# Mutations in a nanobody against ribosomal protein uS15

Target, bacterial small ribosomal subunit protein uS15: MGLDTSTKKQIINDHKLNDSDTGSTEVQIAILTKRILGLTDHLIQHNHDEITRRGLLRLVSQRRKLLRYLKSENTQRYLSIIATLNLRK

Starting nanobody (VHH), 117 residues: QVQLVESGGGLVQPGGSLRLSCAASRSISNFLLVGWYRQAPGKERESVASHIKGLKAMYADSVKGRFTISRDNAKNTVYLQMNSLKPEDTAVYYCTTIALETMEASWGQGTQVTVSS

The two are predicted to dock like this:
């Protein structure tokens, strides 16, 4: 279904803005990035898996949407998450 | 369907270098993933290097520091620079991609790399 609980907690801790930050835009982008990695690995080996292909498309679109939102709302935070995740501008 | 053609394989001595090329039939700027897998005789295919759009390139532990994936969007070509080659690197190397718009995966026909003294 997605990331397990311990992996999700680690991603939240690694990208949170403060101790109470469990759902910020950066955390969501990081979670989506990890899920995208898992689905791409699966799809390379199982190209006929239409469910995974559609799921991957949705995750990529969601992450792009959040990145555009963050860029428009706070350029400094956007540049920071790009550097942290090694994402392209 | 994207057509992928690998080249640059061959016989090389241990410690040598090779650069593999993968020519794509479509613009590679629209790929979510470009990557290289390899399969040695009697072994399963394994990921060697991959580059997902927007992320740092990823490598198998066995090739970190020796192999580098790159791309040239103008030539629609993906590269794998292989340095400090070892006999354990002997395998057929395959170029792989996932198209961004369709999420379809594609594989090339493979190119043989043999590292032998």
């Amino acid at each position: 279904m997605g990331l397990d609980t311990s992996t999700k907690k680690q991603i939240i801790n690694d990208h949170k803005l403060n101790d109470s930050d469990t759902g910020s835009t950066e955390v969501q982008i990081a979670i989506l990035t990890k899920r995208i990695l898992g689905l791409t690995d699966h799809l390379i080996q199982h190209n006929h898996d239409e469910i995974t292909r559609r799921g991957l498309l949705r995750l990529v679109s969601q992450r792009r949407k959040l990145l555009r939102y963050l860029k428009s709302e706070n350029t400094q935070r956007y540049l920071s998450i790009i550097a942290t995740l090694n994402l392209r501008k | 369907q994207v057509q992928l053609v690998e080249s640059g394989g061959g016989l090389v001595q241990p410690g040598g270098s090779l650069r593999l090329s993968c020519a794509a039939s479509r613009s590679i700027s629209n790929f979510l993933l470009v990557g290289w897998y390899r399969q040695a005789p009697g072994k399963e295919r394994e990921s060697v290097a991959s580059h997902i759009k927007g992320l740092k390139a990823m490598y198998a532990d066995s090739v970190k520091g020796r192999f580098t994936i790159s791309r040239d969007n103008a030539k629609n070509t993906v590269y794998l620079q292989m340095n400090s080659l070892k006999p354990e690197d002997t395998a057929v190397y395959y170029c792989t991609t996932i198209a961004l718009e369709t999420m379809e995966a594609s594989w090339g026909q493979g190119t043989q790399v043999t590292v032998s003294s």

The site is mostly helical. Target L37, T40, L43 and I44 offer a largely nonpolar surface, joined by L56, L57 and V60. Arginines R53, R63 and R64 lie alongside, and L85, N86 and K89 sit near the target's C-terminus. Nanobody numbering is sequential along the chain.

Nothing here is measured: all structures and effects are computed. Each step is compared with the parent, the best design up to that point.

## Step 1: K53Y/T102A

K53Y/T102A is predicted to leave the binder holding the target less tightly. In the parent, K53 in CDR2 only grazes target R63, and T102 in CDR3 grazes target R53. The variant cannot be placed reliably, so contacts do not explain the loss. The parent stays.

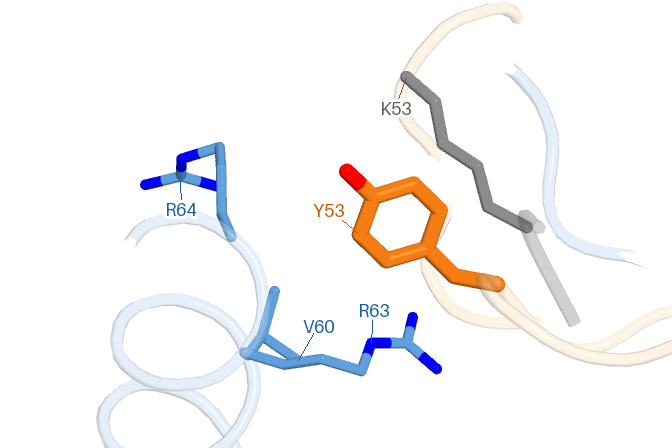
K53Y laid onto the parent's pose near target V60, R63 and R64, with the old side chain gray, the new one orange and target residues blue. In every panel, a dashed line is a polar contact in that particular model; a bond that most other predictions lack is treated as absent in the text.

## Step 2: T97Y/T102S

With T97Y/T102S, predicted affinity falls. Both CDR3 threonines are marginal to the interface, T97 near target I44 and T102 near target R53. Again there is no trustworthy pose from which to read a cause, and the pair is dropped.

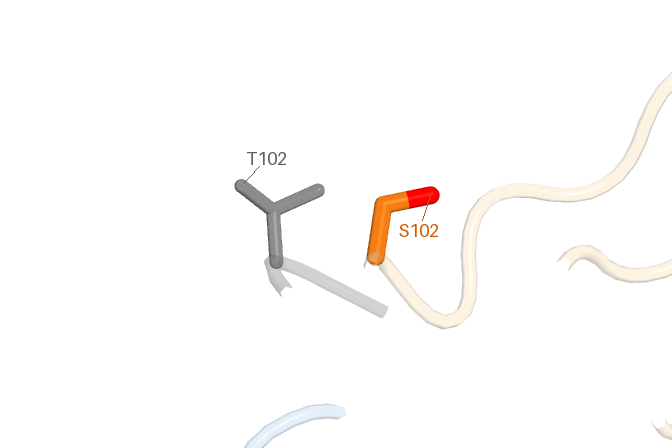
T102S, with no target residue close enough to draw.

## Step 3: L33Q/G54L/L55W/K56L

For the L33Q/G54L/L55W/K56L variant, the modelled strength of binding grows. The clearest change is at CDR2 position 56: lysine rests against target N86, whereas leucine lies against L85, N86 and L87 and makes a backbone-to-backbone hydrogen bond with L85. Binder W55 keeps the old leucine's contact with target T33 but not L37, while binder Q33 and L54 touch only lightly.

Better nonpolar cover of the target's C-terminal end may account for the gain, though no single mutation can take the credit. All four are carried forward.

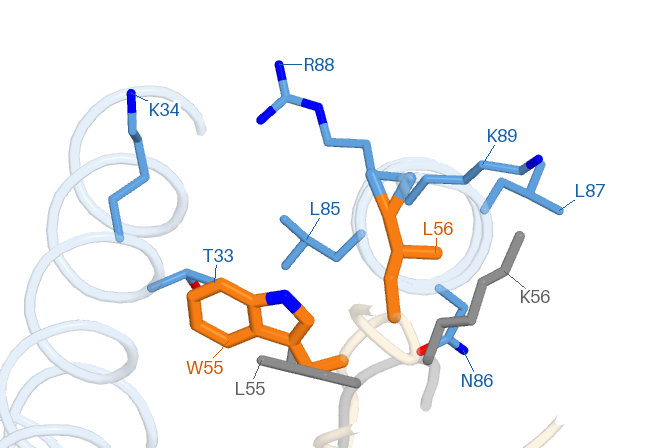
L55W and K56L beside target T33, K34 and L85 through K89.

## Step 4: I52T/L54F/T96S/L100I

I52T/L54F/T96S/L100I is expected to leave the binder gripping far less tightly. In the parent, I52 in CDR2 covers target I36, L37 and T40, and T96 in CDR3 meets target I44; binder L54 and L100 are peripheral. Threonine and serine would offer less nonpolar surface, but the variant's pose is too uncertain to test that explanation. None is kept.

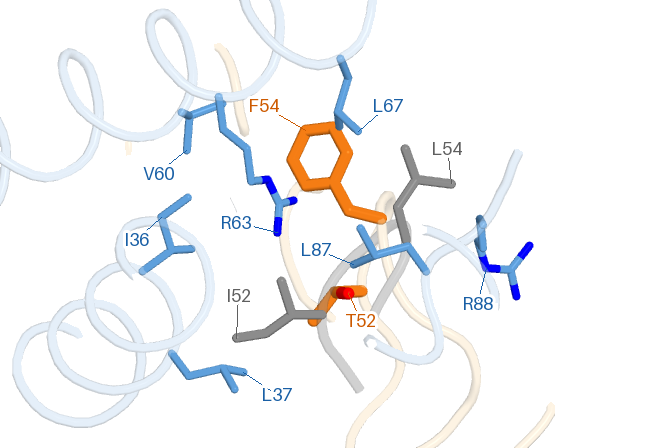
L54F and I52T with target I36, L37, V60, R63, L67, L87 and R88.

## Step 5: K53E

K53E raises predicted affinity. The binder's lysine makes a backbone hydrogen bond to target R63 but brings positive charge close to arginines. Glutamate forms salt bridges with both R63 and R64, so charge complementarity is the likely benefit.

Nearby, binder W55 reaches target I82 and binder A57 gains a backbone hydrogen bond to target N86, while binder L32 and I52 lose contact with target T40. E53 joins the parent.

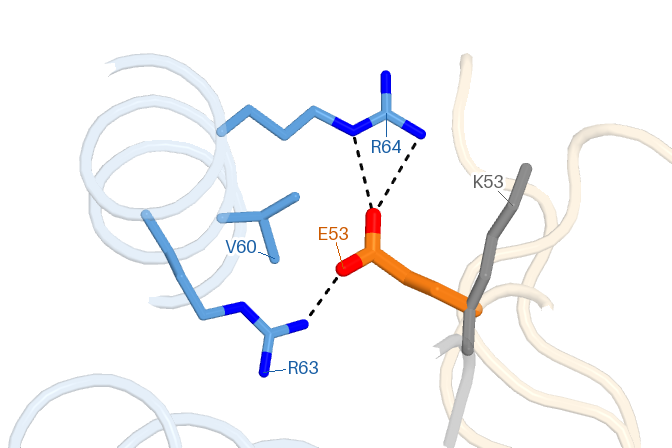
K53E beside target V60, R63 and R64.

## Step 6: M103W

For M103W, the computed strength of binding shrinks. Both side chains at this CDR3 position lie against target R53, L56, L57 and V60, and the backbone hydrogen bond to R53 survives. The contacts do not reveal the cause, though flexible methionine may fit this surface better than a rigid indole. M103 stays.

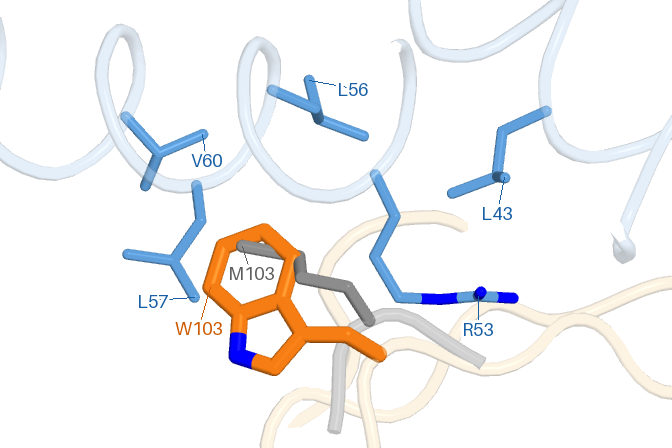
M103W among target L43, R53, L56, L57 and V60.

## Step 7: T102D

T102D is predicted to leave the binder holding the target about as tightly. Like threonine, aspartate only brushes target R53 and forms no salt bridge. A negative charge seems to add little unless it can reach its partner. The parent keeps T102.

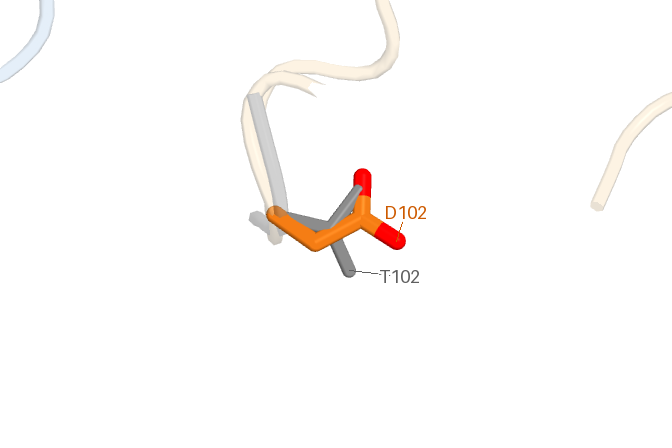
T102D, with no target residue within drawing range.

## Step 8: L32H

With L32H in CDR1, expected affinity rises. Leucine contacts target L56 and V60. Histidine gives up V60, keeps L56, and both rests against and hydrogen-bonds to target T40. The ring plausibly suits a spot where a hydroxyl interrupts a nonpolar surface. H32 is carried forward.

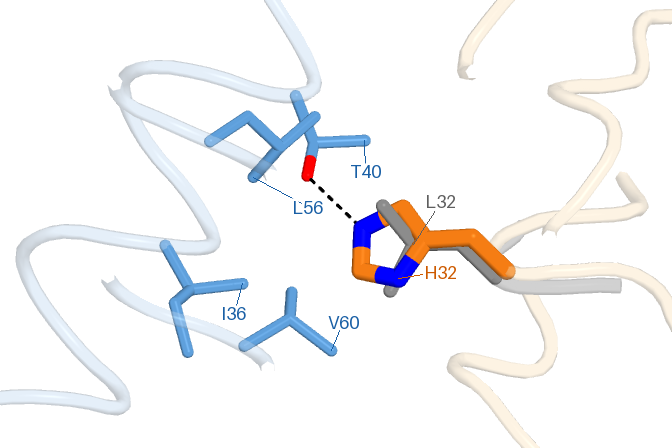
L32H with target I36, T40, L56 and V60.

## Step 9: I52L/L56K/A57I/I98L

For the I52L/L56K/A57I/I98L variant, predicted binding weakens. The new leucines at binder positions 52 and 98 keep their predecessors' partners. Binder K56 hydrogen-bonds to the backbone of target L85 and meets L87, but gives up leucine's packing against L85, N86 and K89. Binder I57 lacks alanine's backbone bond to target N86, and W55 leaves target L67 and I82.

A loosened CDR2 is the likely cost, although the mutations cannot be separated. The parent stands.

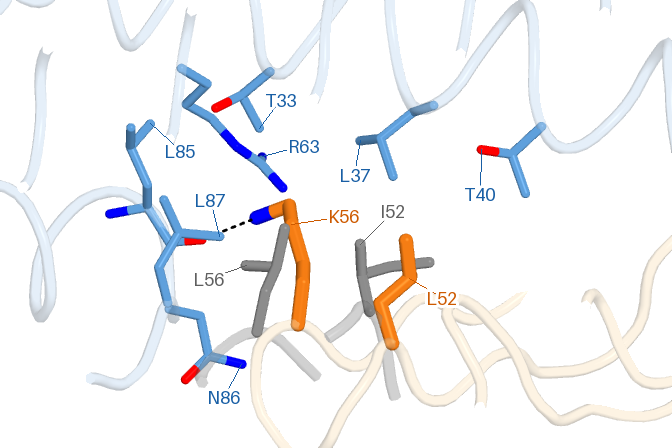
L56K and I52L with target T33, L37, T40, R63 and L85 through L87.

## Step 10: Q33T/L56I/T102D/A105V

Q33T/L56I/T102D/A105V is modelled as leaving the binder far less tightly bound. Binder T33 keeps target T40 but loses I44, and isoleucine at 56 only skims the surface that leucine fills. Binder W55 loses target R63 and L67, and A57 loses its bond to target N86.

In CDR3, D102 gains a backbone hydrogen bond to target R53, and V105 adds target L43. These additions apparently cannot offset the losses in the other loops, and the variant is set aside.

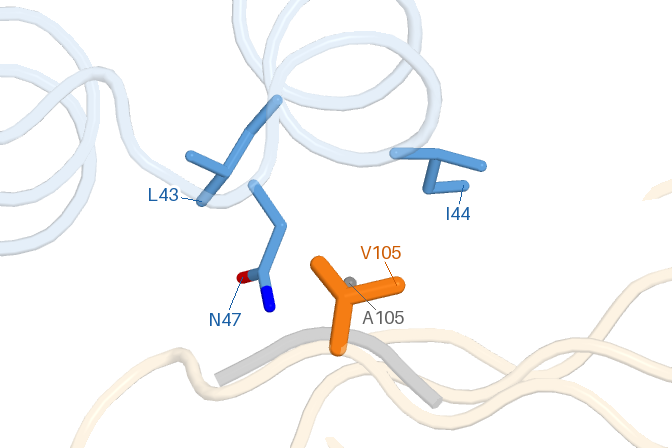
A105V beside target L43, I44 and N47.

## Step 11: Q33Y

Q33Y lowers predicted affinity. Tyrosine meets the same target residues as glutamine, T40 and I44, but binder A105 loses its contact with I44. The bulkier ring may disturb the fit of its neighbours around that isoleucine. Q33 remains.

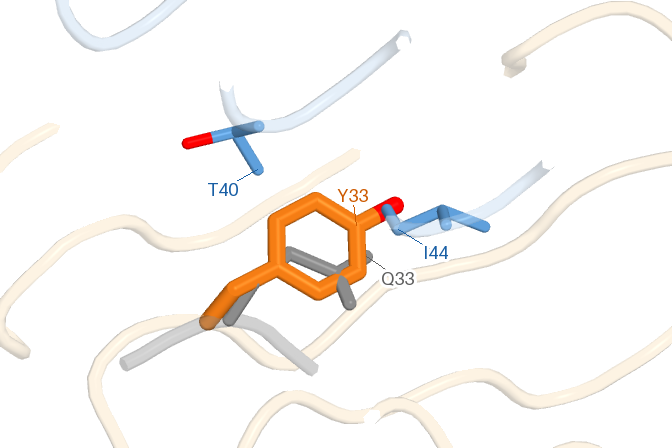
Q33Y beside target T40 and I44.

## Step 12: L56S

For L56S, the modelled strength of binding shrinks sharply. Serine retains target N86 and bonds to it backbone to backbone, but leucine's contacts with target L85 and K89 vanish. Binder W55 and A57 both lose their backbone hydrogen bonds to N86. This suggests that leucine helps seat the surrounding stretch of CDR2, and it stays in the parent.

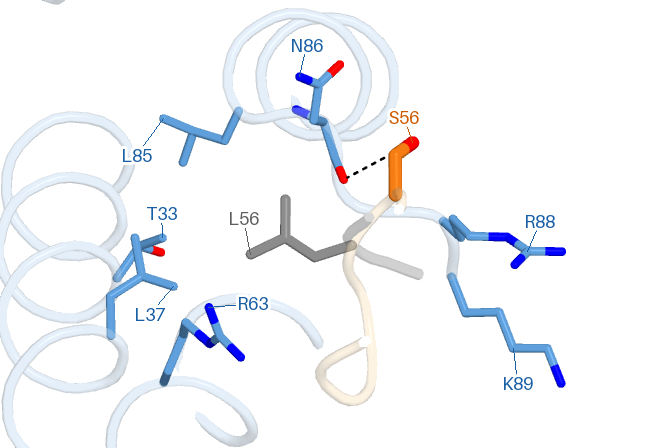
L56S with target T33, L37, R63, L85, N86, R88 and K89.

## Step 13: Q33Y/L56S

Together, Q33Y/L56S are expected to leave the binder attached less tightly. Binder Y33 still meets target T40 and I44, while S56 hardly reaches target N86. Binder W55 picks up target T33 and L37, but H32 loses target L56 and framework Y37 loses its hydrogen bond to target D41.

The penalty is milder than for L56S alone, which the contacts do not clearly explain. Neither mutation is kept.

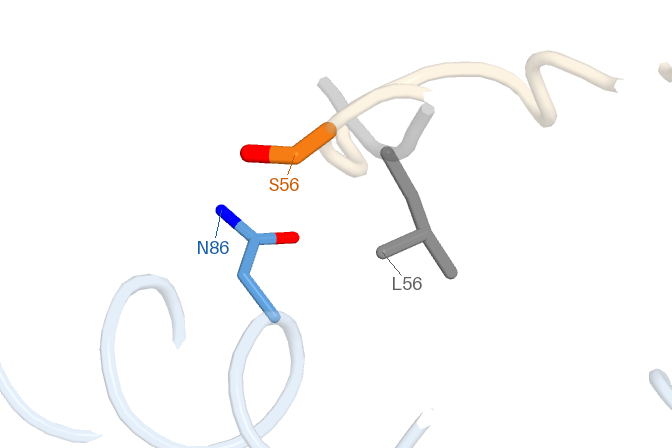
L56S near target N86, with the parent laid onto the variant's pose.

## Step 14: L100E/E104L

With L100E/E104L in CDR3, computed affinity rises. Binder L100 merely leans against target R64, whereas glutamate forms a salt bridge with it. Position 104 stays at the fringe of target N47 and R53 with either side chain. Elsewhere, binder L56 gains target L37, and E53 gives up its bridge to target R63 while retaining R64.

The new charge pair is the most plausible source of the gain, but it is not tested alone. Both mutations are carried forward.

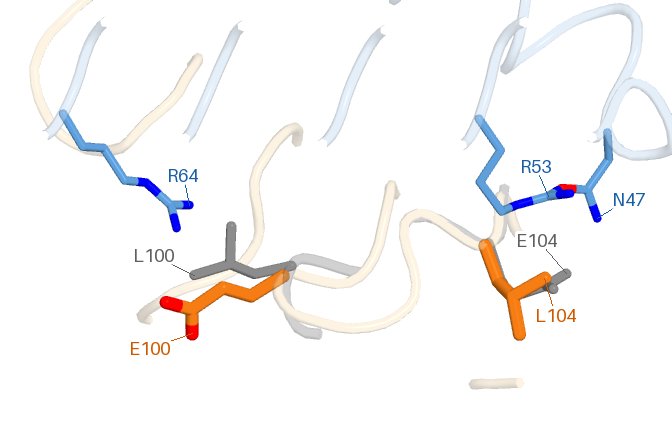
L100E and E104L with target N47, R53 and R64.

## Step 15: L56S

For L56S on this parent, predicted binding weakens greatly. Serine hydrogen-bonds to target N86 but loses leucine's contact with target L37. Binder W55 and A57 again lose their backbone bonds to N86, and A57 also releases target K89. Binder E53 regains target R63, yet that seems poor compensation for an unseated loop. Leucine is retained.

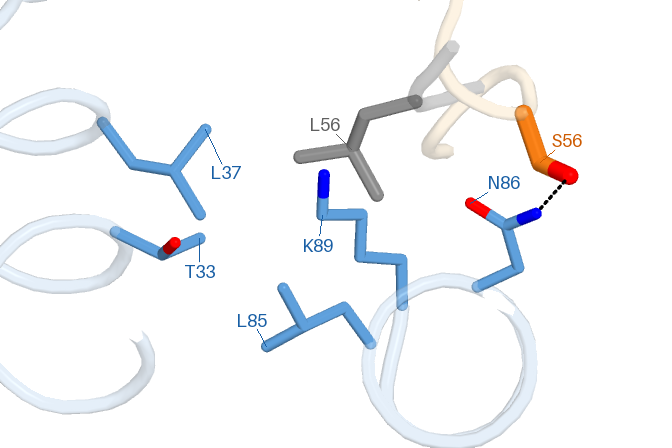
L56S with target T33, L37, L85, N86 and K89.

## Step 16: L56V/Y59K/L104R/A105I

L56V/Y59K/L104R/A105I is predicted to leave the binder holding on less tightly, and the pose shifts. Binder V56 and K59 make no lasting contact with the target. Binder R104 forms a salt bridge with target E50 but brings like charge close to target R53. Binder I105 adds target L43 while losing the backbone hydrogen bond to N47, and E53 trades target R64 for R63.

Any of these changes could contribute. The parent is unchanged.

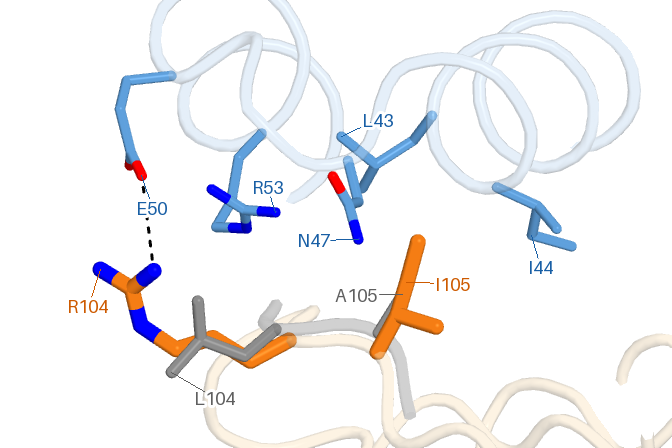
A105I and L104R with target L43, I44, N47, E50 and R53.

## Step 17: L56S/A105V

With L56S/A105V, expected affinity falls steeply. Binder V105 adds target L43 and preserves the backbone bond to N47. However, S56 only brushes target N86, W55 loses target L67 and its bond to N86, and A57 loses its bond to target K89. Since L56S alone is similarly costly, serine is the likely cause, and valine does not rescue it. The pair is dropped.

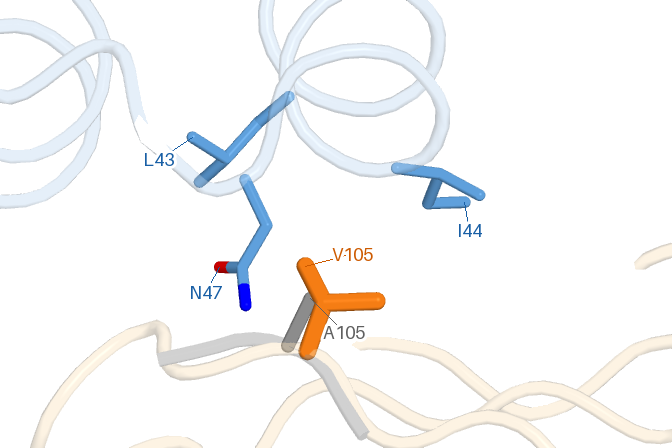
A105V with target L43, I44 and N47.

## Step 18: E53I/M58N/E100M/L104E

For the E53I/M58N/E100M/L104E variant, the computed strength of binding drops substantially. Replacing the binder's glutamates at 53 and 100 removes their salt bridges to target R64. Binder N58 abandons methionine's contacts with target L37 and K89, and E104 remains peripheral. Binder W55 moves from target R63, L67 and I82 to T33 and L37. Lost charge pairing and lost packing probably both matter, and the parent stays.

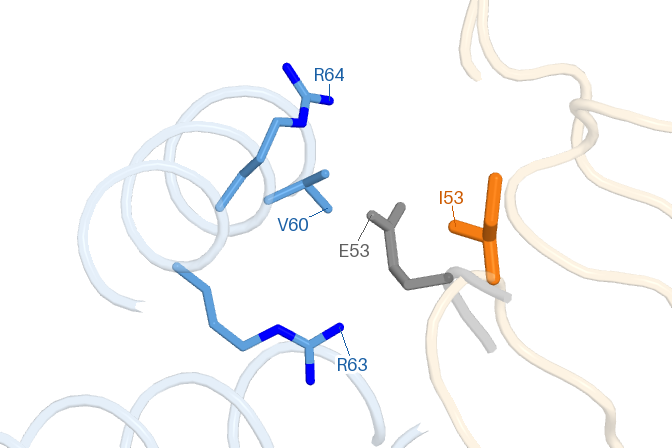
E53I beside target V60, R63 and R64.

## The design with L32H/L33Q/K53E/G54L/L55W/K56L/L100E/E104L

The best design comes from step 14. It has a confidently modelled interface and is predicted to bind far more strongly than the starting nanobody.

Final sequence: QVQLVESGGGLVQPGGSLRLSCAASRSISNFHQVGWYRQAPGKERESVASHIELWLAMYADSVKGRFTISRDNAKNTVYLQMNSLKPEDTAVYYCTTIAEETMLASWGQGTQVTVSS

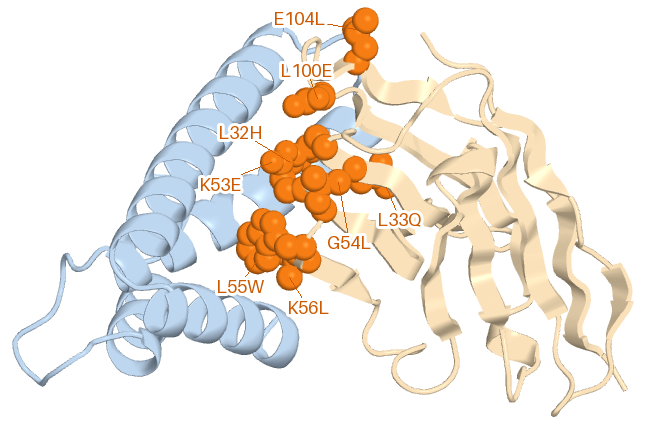
The whole final complex, target pale blue and binder pale orange, with side chains that differ from the start as orange spheres.

## What the target wants

The predictions favor a well-seated CDR2 against the target's C-terminal end. Binder W55 covers target R63, L67, I82 and L85, binder L56 and M58 meet target L37, and the backbones of W55 and A57 hydrogen-bond to target N86. Leucine is preferred at 56. Serine alone is very costly, and every variant replacing the leucine with lysine, isoleucine or valine also fares worse, though those carry other mutations.

Around target R64, the predictions favor acidic side chains at binder positions 53 and 100, with direct evidence for E53. Aspartate at 102, which forms no salt bridge, brings no benefit alone.

Along the target helix from L37 to I44, the favored design mixes packing with well-placed hydrogen bonds. Binder I52 covers target L37, H32 bonds to target T40, and framework Y37 bonds to target D41. Binder Q33, T96, I98, A105 and W107 surround target I44, while M103 spans target R53, L56, L57 and V60.

The predictions argue against larger aromatics at binder positions 33 and 103, lysine at 53 facing the arginines, and changes that cost CDR2 its backbone hydrogen bonds.